An arginine stands on one of the target's helices, with a glutamine a turn before it and a histidine a turn after. The site takes in this helix, its neighbours and the N-terminal tail of a Roseospira CdiI immunity protein domain-containing protein, possibly shown as a single domain. All structures and binding effects here are computed, and none is measured.

Target: MAAFPHLDQLFGGYLHQDFDAVHGSFEEAVADFARTDPSRVEPLRQEMTRFLAHYGADADAEYTRRYGGDIALAAPDETAAALFGEIDALLVAAR

Starting antibody Fv: VH: QVQLQQSGAELVRPGTSVKISCKASGYTFTSYFIGWVKQRPGHGLEWIGDIVPSSGNTNYNEKFKGKATLTADTSSSTAYMQLSSLTSEDSAVYFCATEDTTMDYWGQGTTLTVSS VL: DIQMTQSSSSFSVSLGDRTTITCKASEDIFSLVAWFQQKPGNAPRLLISGATFLQTGVPSRFSGSGSGKDYTLSITSLQTEDVATYYCQQYLTLTLTFGGGTKLEIK

Folding the sequences together gives this model.
């Protein structure tokens, strides 16, 4: 099921559970994703927007089902929307 | 094995309504949206809308608002599409599919013929 | 709504040849495009999502490319089982839209 292939690349290759050891930080993992292939930045940003729009109130549960094994939503008030907003800001800054 | 089994072909008169069923098996029914597509000869594929089975929330293509009504019954793992005020332009094959932003597993199709 | 245009409604191609099918969106869709194969009497089959990502079980002779508004499905070394109609679909917006389809036929 590959409706979000760029999200899958980000979490599978960059924001996996060992990202600190490989990239040094969450922020550097996102920056490395953007620098390695800048052409995938805009598709990823649109996938995050599409994900949130498609799932609406179910977005946190669906995020956790797909990516919670890589980066969990740690606090009860932490949301997929907030995490994607932080990733989006980092993608923009890495230009 | 994900499977969507649709109800059989329908031959109906103009001005009536029809309800097409789409029974899901091989996965957790609430894990995907169910989307519906119309295919007329020579007109390709048109997306009708989708439904979130757990909540019943729907999103419709504007062209099909008032024509199609989507529902789901989680106890039977079955989605339904009702088409109202049928005309000859509603004659088509109708598909249901699992939808995770795009459409992955499809039912076999239901042929609707609206004949005067 | 975003319109998806497949300018060719049909092609006749020889077995073993490379062929391409094009699809143009009315606005940027940022690679949020899928390609479907449909044979007569069957439901469509998802081949590619995200413009370039091949679905599991799809032969490697299929590939996708493109960006912005312009996207391409390529089939190398055409086989008899590839005779079908091919549709693109955008999924940037909640209202999904398909191209008009391109039918491949064997010469």
């Amino acid at each position: 099921m590959a409706a979000f292939p760029h999200l899958d690349q980000l979490f599978g290759g960059y924001l996996h559970q060992d990202f600190d050891a490989v990239h040094g930080s969450f922020e550097e993992a996102v920056a490395d994703f953007a620098r390695t292939d800048p052409s995938r930045v805009e598709p990823l940003r649109q996938e995050m927007t599409r994900f949130l729009a498609h799932y609406g109130a179910d977005a946190d549960a669906e995020y956790t089902r797909r990516y919670g094994g890589d980066i969990a939503l740690a606090a009860p008030d932490e949301t997929a929307a907030a995490l994607f907003g932080e990733i989006d800001a980092l993608l923009v800054a890495a230009r | 094995q994900v499977q969507l089994q649709q109800s059989g072909a329908e031959l109906v008169r103009p001005g009536t309504s029809v309800k097409i069923s789409c029974k899901a098996s091989g996965y957790t029914f609430t894990s995907y949206f169910i989307g519906w597509v119309k295919q007329r000869p020579g007109h390709g594929l048109e997306w009708i809308g989708d439904i979130v089975p757990s909540s019943g929330n729907t999103n419709y293509n504007e062209k099909f608002k008032g024509k199609a009504t989507l529902t789901a019954d989680t106890s039977s793992s079955t989605a339904y599409m009702q088409l109202s005020s049928l005309t000859s332009e509603d004659s088509a094959v109708y598909f249901c599919a699992t939808e995770d932003t795009t459409m992955d597993y499809w039912g076999q199709g239901t042929t609707l013929t609206v004949s005067s | 709504d975003i319109q998806m245009t497949q300018s060719s409604s049909s092609f006749s191609v020889s077995l073993g040849d490379r062929t391409t099918i094009t699809c143009k969106a009315s606005e940027d869709i940022f690679s949020l495009v899928a390609w479907f194969q449909q044979k007569p009497g069957n439901a469509p089959r998802l081949l590619i999502s995200g413009a370039t990502f091949l679905q599991t079980g799809v032969p490697s002779r299929f590939s996708g490319s493109g960006s912005g508004k312009d996207y391409t499905l390529s089939i190398t070394s055409l086989q008899t089982e590839d005779v079908a109609t091919y549709y693109c679909q955008q999924y940037l917006t909640l209202t999904l839209t398909f191209g008009g389809g391109t039918k491949l036929e064997i010469k």

Binder residues carry HC or LC, for heavy or light chain, and are numbered sequentially along each chain, not by an antibody scheme. Unprefixed residues are the target's. Each variant is made from the incumbent, the best design so far, and compared with it.

## Variant 1

LC S49->T / LC Y91->E changes a framework serine that hydrogen-bonds to the A2 backbone and a CDR3 tyrosine whose backbone bonds to R50. The variant shows greatly improved predicted binding, and both edits carry forward. The threonine packs on A3 and P5, and the glutamate keeps the R50 bond. The pose shifts, bringing HC S31 to R65 and HC S55 to D58, so the gain may lie in the overall fit.

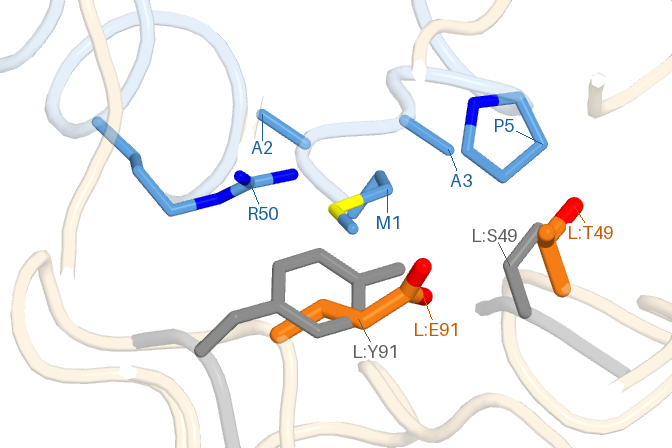
LC Y91->E / LC S49->T near M1, A2, A3, P5 and R50, with old side chains gray, new ones orange and target residues blue. Each close-up shows one of several predicted models, with close polar atoms joined by dashes; the description keeps to bonds found in a majority of the models.

## Variant 2

HC N59 in CDR2 bonds to the H54 backbone, and LC F30 in CDR1 lies against E42 and Q46. When HC N59->L / LC F30->Y is introduced, the modelled complex is weaker. The tyrosine keeps the same partners, but the leucine finds no stable contact, so the cost may be an uncompensated hydrogen bond.

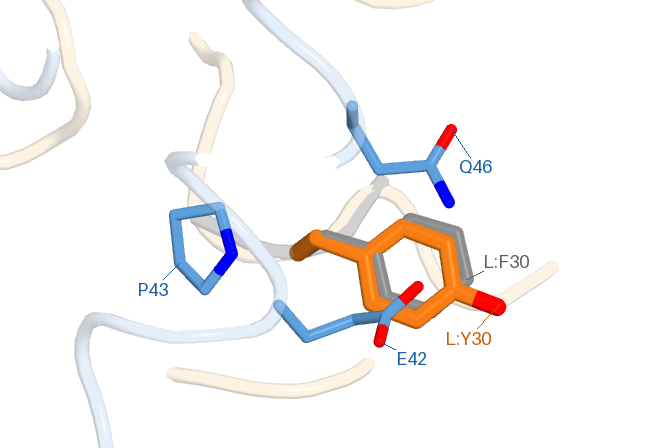
LC F30->Y beside E42, P43 and Q46.

## Variant 3

HC S55->I / LC L92->W replaces a hydrogen bond partner of D58 and a leucine resting on Q46. The predicted effect is unfavorable. Isoleucine meets A57 and D58 but cannot bond to the carboxylate. Tryptophan packs on Q46 and adds a backbone bond, while LC F30 loses Q46, which suggests crowding.

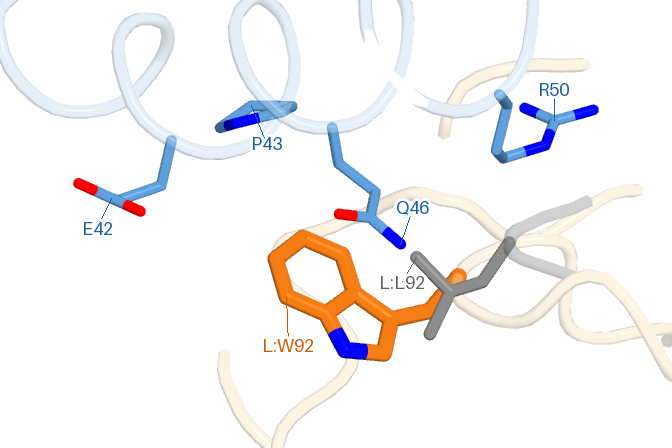
LC L92->W with E42, P43, Q46 and R50.

## Variant 4

HC F33->L / HC N59->L / LC F30->Y repeats variant 2 and also changes a CDR1 ring touching M1, A2 and H54. Against the incumbent, predicted binding is stronger, and all three edits stay. HC L33 packs on Y55, HC L59 now reaches H54, and LC Y30 keeps E42 and Q46. Only HC F33->L separates this from variant 2, so it earns the credit in this background, perhaps by making room around H54.

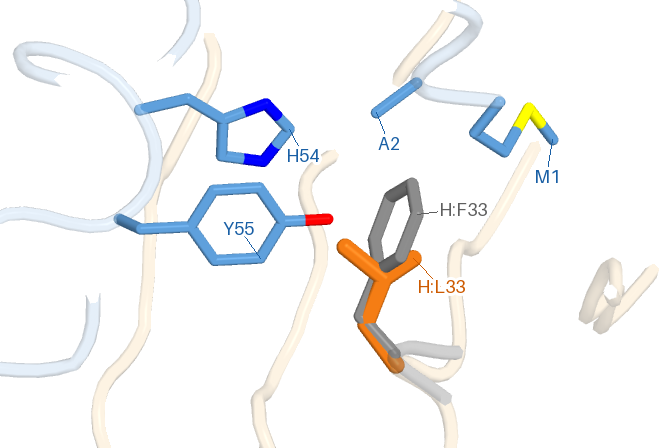
HC F33->L among M1, A2, H54 and Y55.

## Variant 5

HC V52->N / HC M103->E alters a CDR2 valine grazing Y55 and D58 and a CDR3 methionine with no lasting target contact. The variant shows improved computed binding and becomes the incumbent. Asparagine donates a hydrogen bond to D58, a plausible benefit. HC E103 also stays clear of the target, though an indirect contribution is possible.

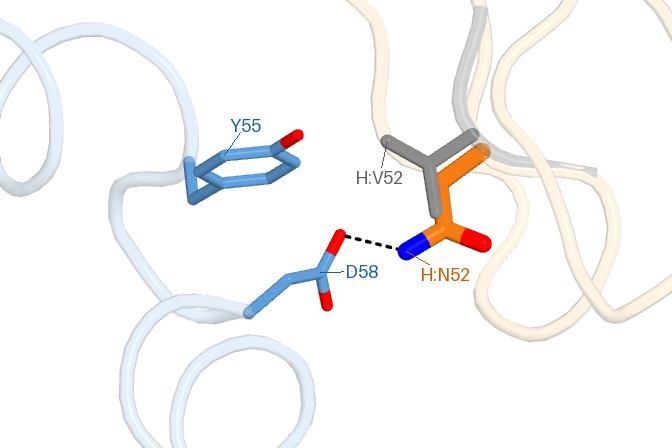
HC V52->N next to Y55 and D58.

## Variant 6

HC S55 bonds to D58, and LC Y30 now spans E42, P43 and Q46. With HC S55->N / LC Y30->N, the modelled complex is much weaker. The D58 bond survives, but LC N30 reaches only E42. Losing the ring's broad surface is the likelier cause.

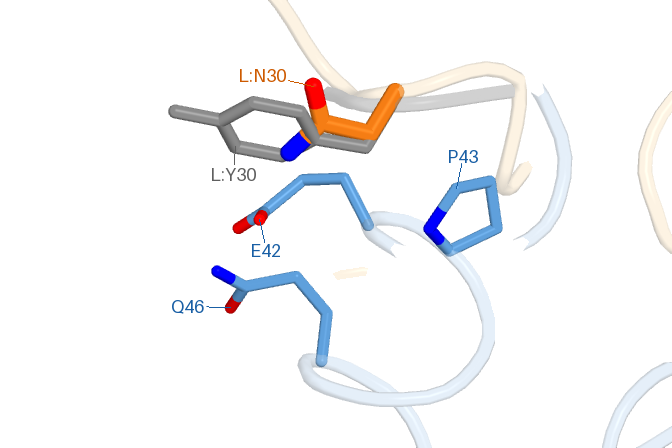
LC Y30->N facing E42, P43 and Q46.

## Variant 7

HC N52->I / LC Y30->H exchanges another D58 partner and the same tyrosine. The predicted effect is about nil, and the incumbent stays. Isoleucine packs on Y55 and D58, while histidine holds E42 and Q46. Packing can apparently stand in for this hydrogen bond, and a smaller ring may suffice.

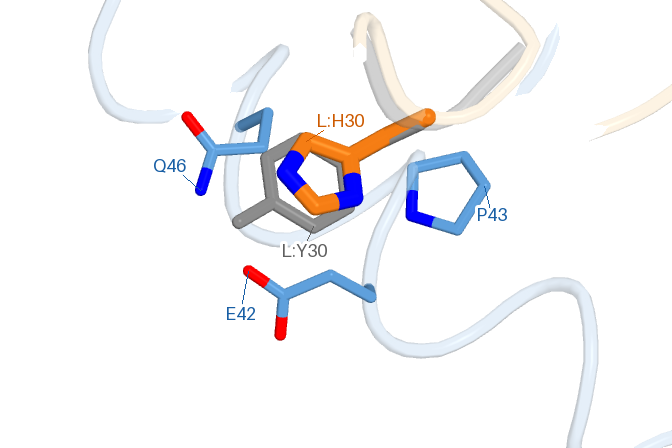
LC Y30->H alongside E42, P43 and Q46.

## Variant 8

HC Y32->K / HC N57->Y / LC L92->E changes residues that pack on R65, bond to D58 and pack on Q46, respectively. Predicted binding is far weaker than the incumbent's. No reliable pose emerges, so explanations are tentative: lysine may repel R65, and tyrosine may fit poorly at D58.

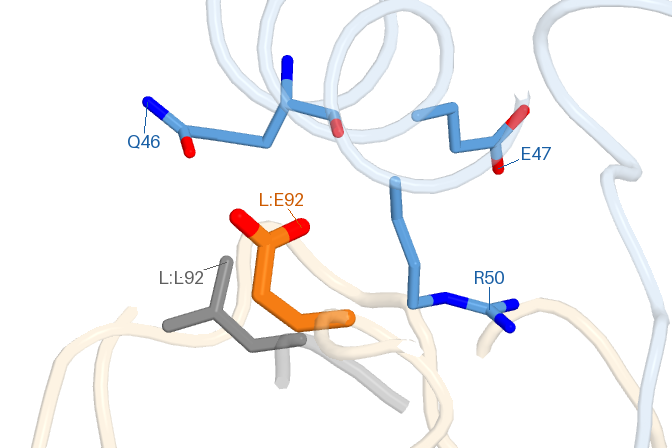
LC L92->E laid onto the incumbent's pose, with Q46, E47 and R50.

## Variant 9

HC D50->T / LC G50->T edits both CDR2 loops, where the aspartate bonds to H54 and the glycine skims P5 and H6. The variant shows sharply reduced predicted binding. Its placement is uncertain. Threonine may be too short to reach H54, or too bulky for the glycine's space.

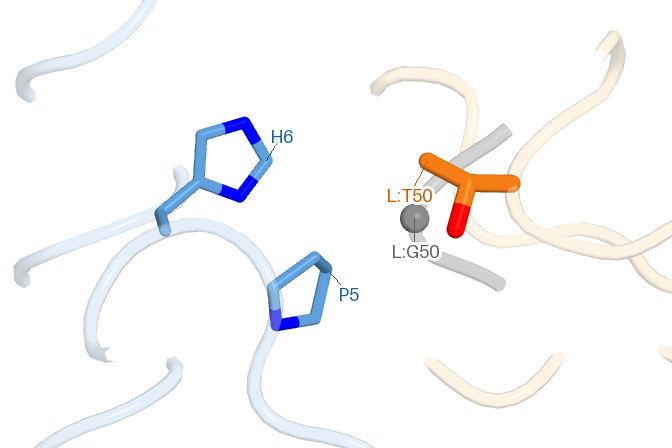
LC G50->T near P5 and H6.

## Variant 10

HC A97 in CDR3 brushes M1, and LC T49 sits against A3 and P5. When HC A97->G / LC T49->R is introduced, the modelled complex is much weaker. Glycine still brushes M1, and arginine keeps both partners while bonding to the M1 backbone. However, HC V37 and HC W47 lose M1, and HC D100 loses its Y55 bond. The long side chain may displace the tail.

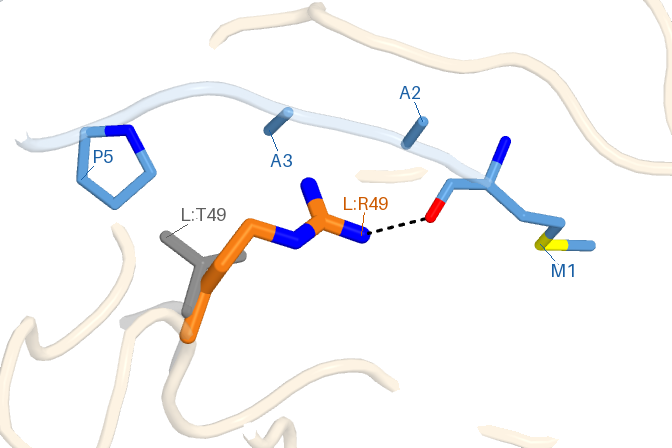
LC T49->R with M1, A2, A3 and P5.

## Variant 11

HC Y32->R / HC E99->A / LC Y30->L replaces the ring on R65, a CDR3 glutamate holding M1 and A2, and the ring across E42, P43 and Q46. The computed effect is strongly unfavorable. Arginine makes no stable contact, alanine hardly reaches M1, and leucine keeps only E42. Any could contribute, but the leucine echoes variant 6, suggesting that greasiness cannot replace a flat ring.

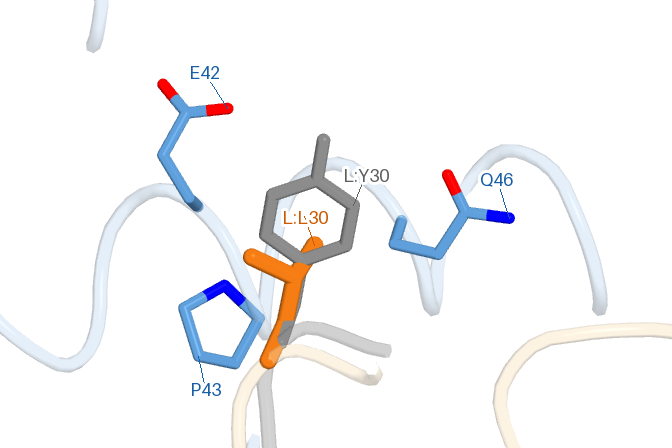
LC Y30->L beside E42, P43 and Q46.

## Variant 12

LC F53->Q / LC T93->K changes a CDR2 ring covering P5, H6 and Q9 and a CDR3 threonine just touching R50. Against the incumbent, predicted binding is far weaker. The complex cannot be placed with confidence. Lost aromatic packing and a positive charge near R50 are both plausible causes.

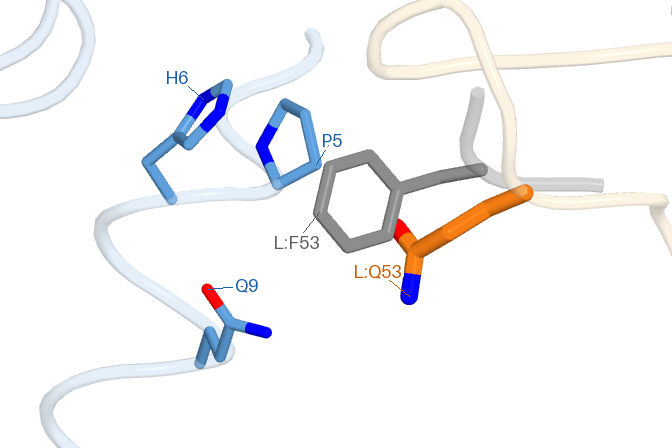
LC F53->Q laid onto the incumbent's pose, with P5, H6 and Q9.

## Variant 13

HC Y32->F / LC L96->N alters the tyrosine on R65 and a CDR3 leucine lightly touching M1, R50 and H54. The variant shows essentially unchanged predicted binding and is not kept. Asparagine and the LC T93 backbone bond to R50, but phenylalanine only grazes R65 and some M1 packing goes. Gains and losses may cancel.

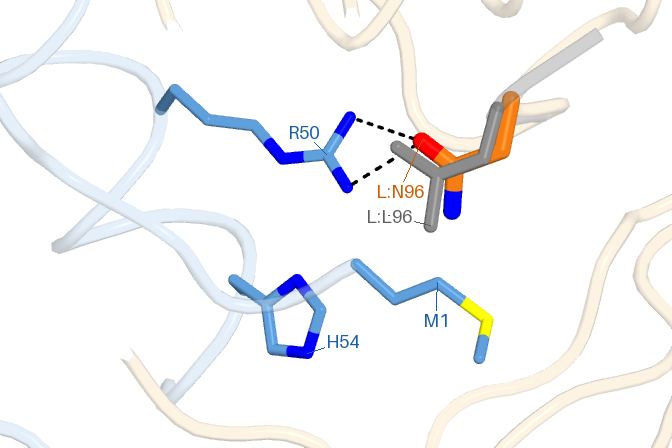
LC L96->N among M1, R50 and H54.

## Variant 14

HC E99 packs on M1 and shares a backbone bond with A2, while LC T49 meets A3 and P5. With HC E99->G / LC T49->S, the modelled complex is about the same, so the incumbent stays. Glycine skims A2 and serine keeps P5. HC T101 picks up A3 and F4, perhaps offsetting the losses, which include the bond from HC D100 to Y55.

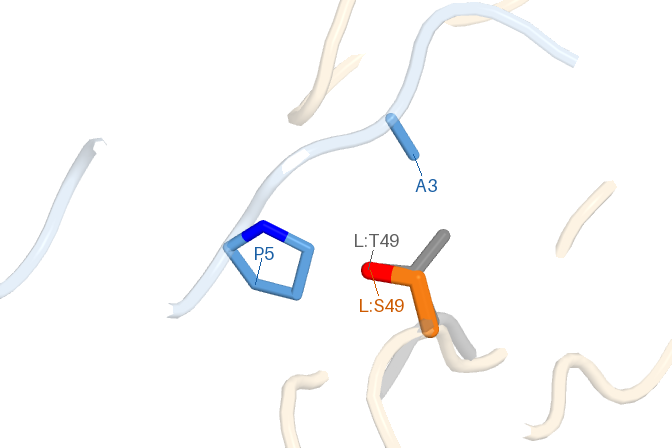
LC T49->S next to A3 and P5.

## Variant 15

HC D100->G / LC T93->Y / LC L96->V removes a CDR3 aspartate that bonds to Y55 and forms a salt bridge with R65, despite the nearby like charge of E62. The other two positions touch the target only lightly. The predicted effect is strongly unfavorable. No dependable pose results, and losing the aspartate's polar network is a likely but unisolated cause.

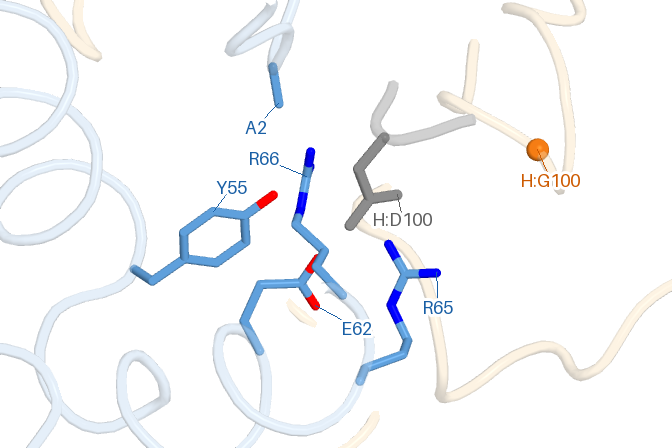
HC D100->G laid onto the incumbent's pose, with A2, Y55, E62, R65 and R66.

## Variant 16

HC S31->D / HC D50->Q / LC L94->E changes a serine whose backbone bonds to R65, the aspartate bonded to H54, and a leucine against A53 and H54. Predicted binding is weaker than the incumbent's. Both glutamine and glutamate bond to H54, and the glutamate forms a salt bridge with R50. Yet HC D31 loses the R65 bond and HC D100 loses Y55. The new bonds may not repay those losses and the cost of shedding water.

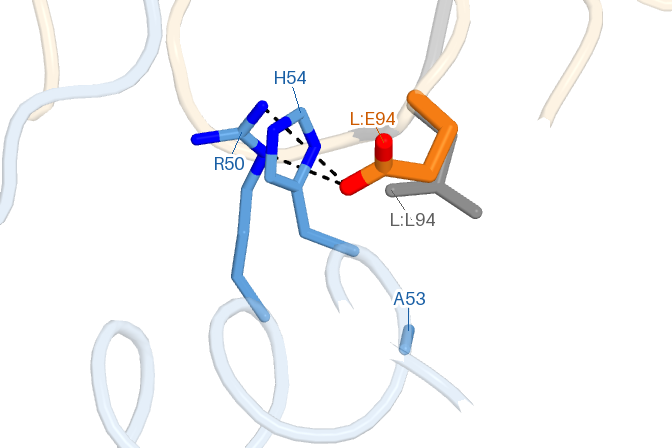
LC L94->E with R50, A53 and H54.

## Variant 17

HC Y32->R / LC L92->V revisits the residues packed on R65 and Q46. The variant shows reduced predicted binding. Arginine again finds no stable partner, possibly repelled by R65, and the shorter valine only grazes Q46 and R50. HC D100 also loses its Y55 bond.

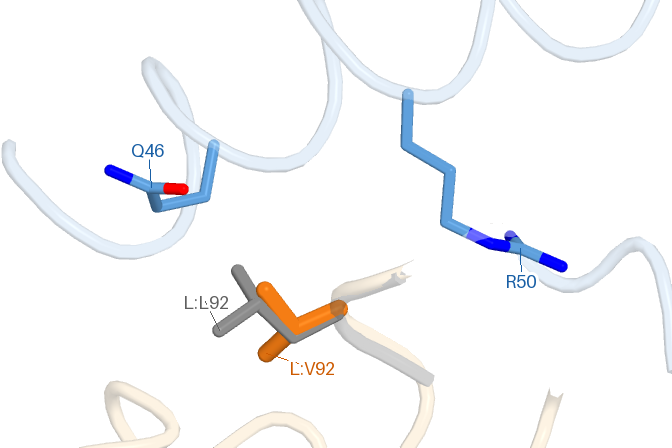
LC L92->V near Q46 and R50.

## Variant 18

HC L59 rests on H54, LC L32 in CDR1 covers P43, Q46 and E47, and LC G50 skims P5 and H6. When HC L59->A / LC L32->R / LC G50->N is introduced, the modelled complex is far weaker. With no trustworthy pose, lost leucine packing and crowding at the glycine remain conjectures.

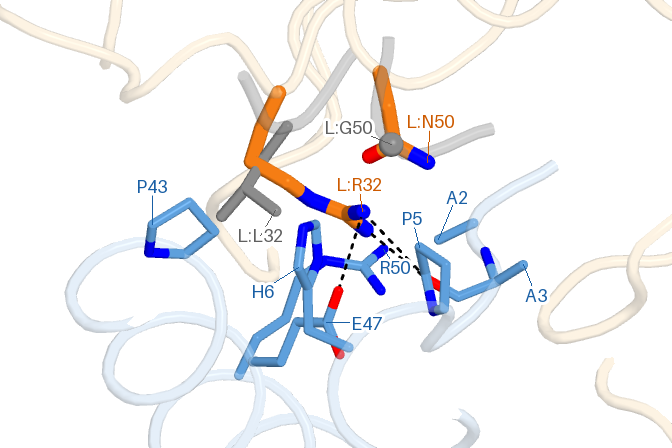
LC L32->R / LC G50->N amid A2, A3, P5, H6, P43, E47 and R50.

## What the target wants

The best design is variant 5, with a confidently modelled interface and far better predicted binding than the start. It carries HC F33->L / HC V52->N / HC N59->L / HC M103->E and LC F30->Y / LC S49->T / LC Y91->E.

Final sequence: VH: QVQLQQSGAELVRPGTSVKISCKASGYTFTSYLIGWVKQRPGHGLEWIGDINPSSGNTLYNEKFKGKATLTADTSSSTAYMQLSSLTSEDSAVYFCATEDTTEDYWGQGTTLTVSS VL: DIQMTQSSSSFSVSLGDRTTITCKASEDIYSLVAWFQQKPGNAPRLLITGATFLQTGVPSRFSGSGSGKDYTLSITSLQTEDVATYYCQQELTLTLTFGGGTKLEIK

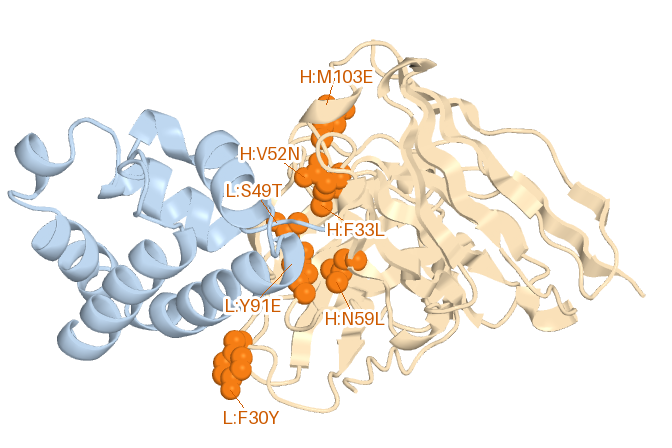
The final complex, with the target pale blue, the binder pale orange and side chains that differ from the start as orange spheres.

Most edits come in groups, so preferences at single positions are inferences. On the light chain, the predictions favor a ring at LC 30 over E42 and Q46, phenylalanine at LC 53 over P5, H6 and Q9, and leucines at LC 32, LC 92 and LC 94 along the helix bearing R50. Beside the tail, they favor threonine or serine at LC 49 and glycine at LC 50.

On the heavy chain, they favor leucines at HC 33 and HC 59 against Y55 and H54, aspartates at HC 50 for H54 and HC 100 for Y55 and R65, and an aromatic at HC 32. Compact hydrogen bond donors at HC 52, HC 55 and HC 57 suit D58, though HC 52 appears to accept isoleucine.

The predictions argue against positive charge facing R65 or R50, bulk beside the tail, and giving up established packing merely to add polar bonds.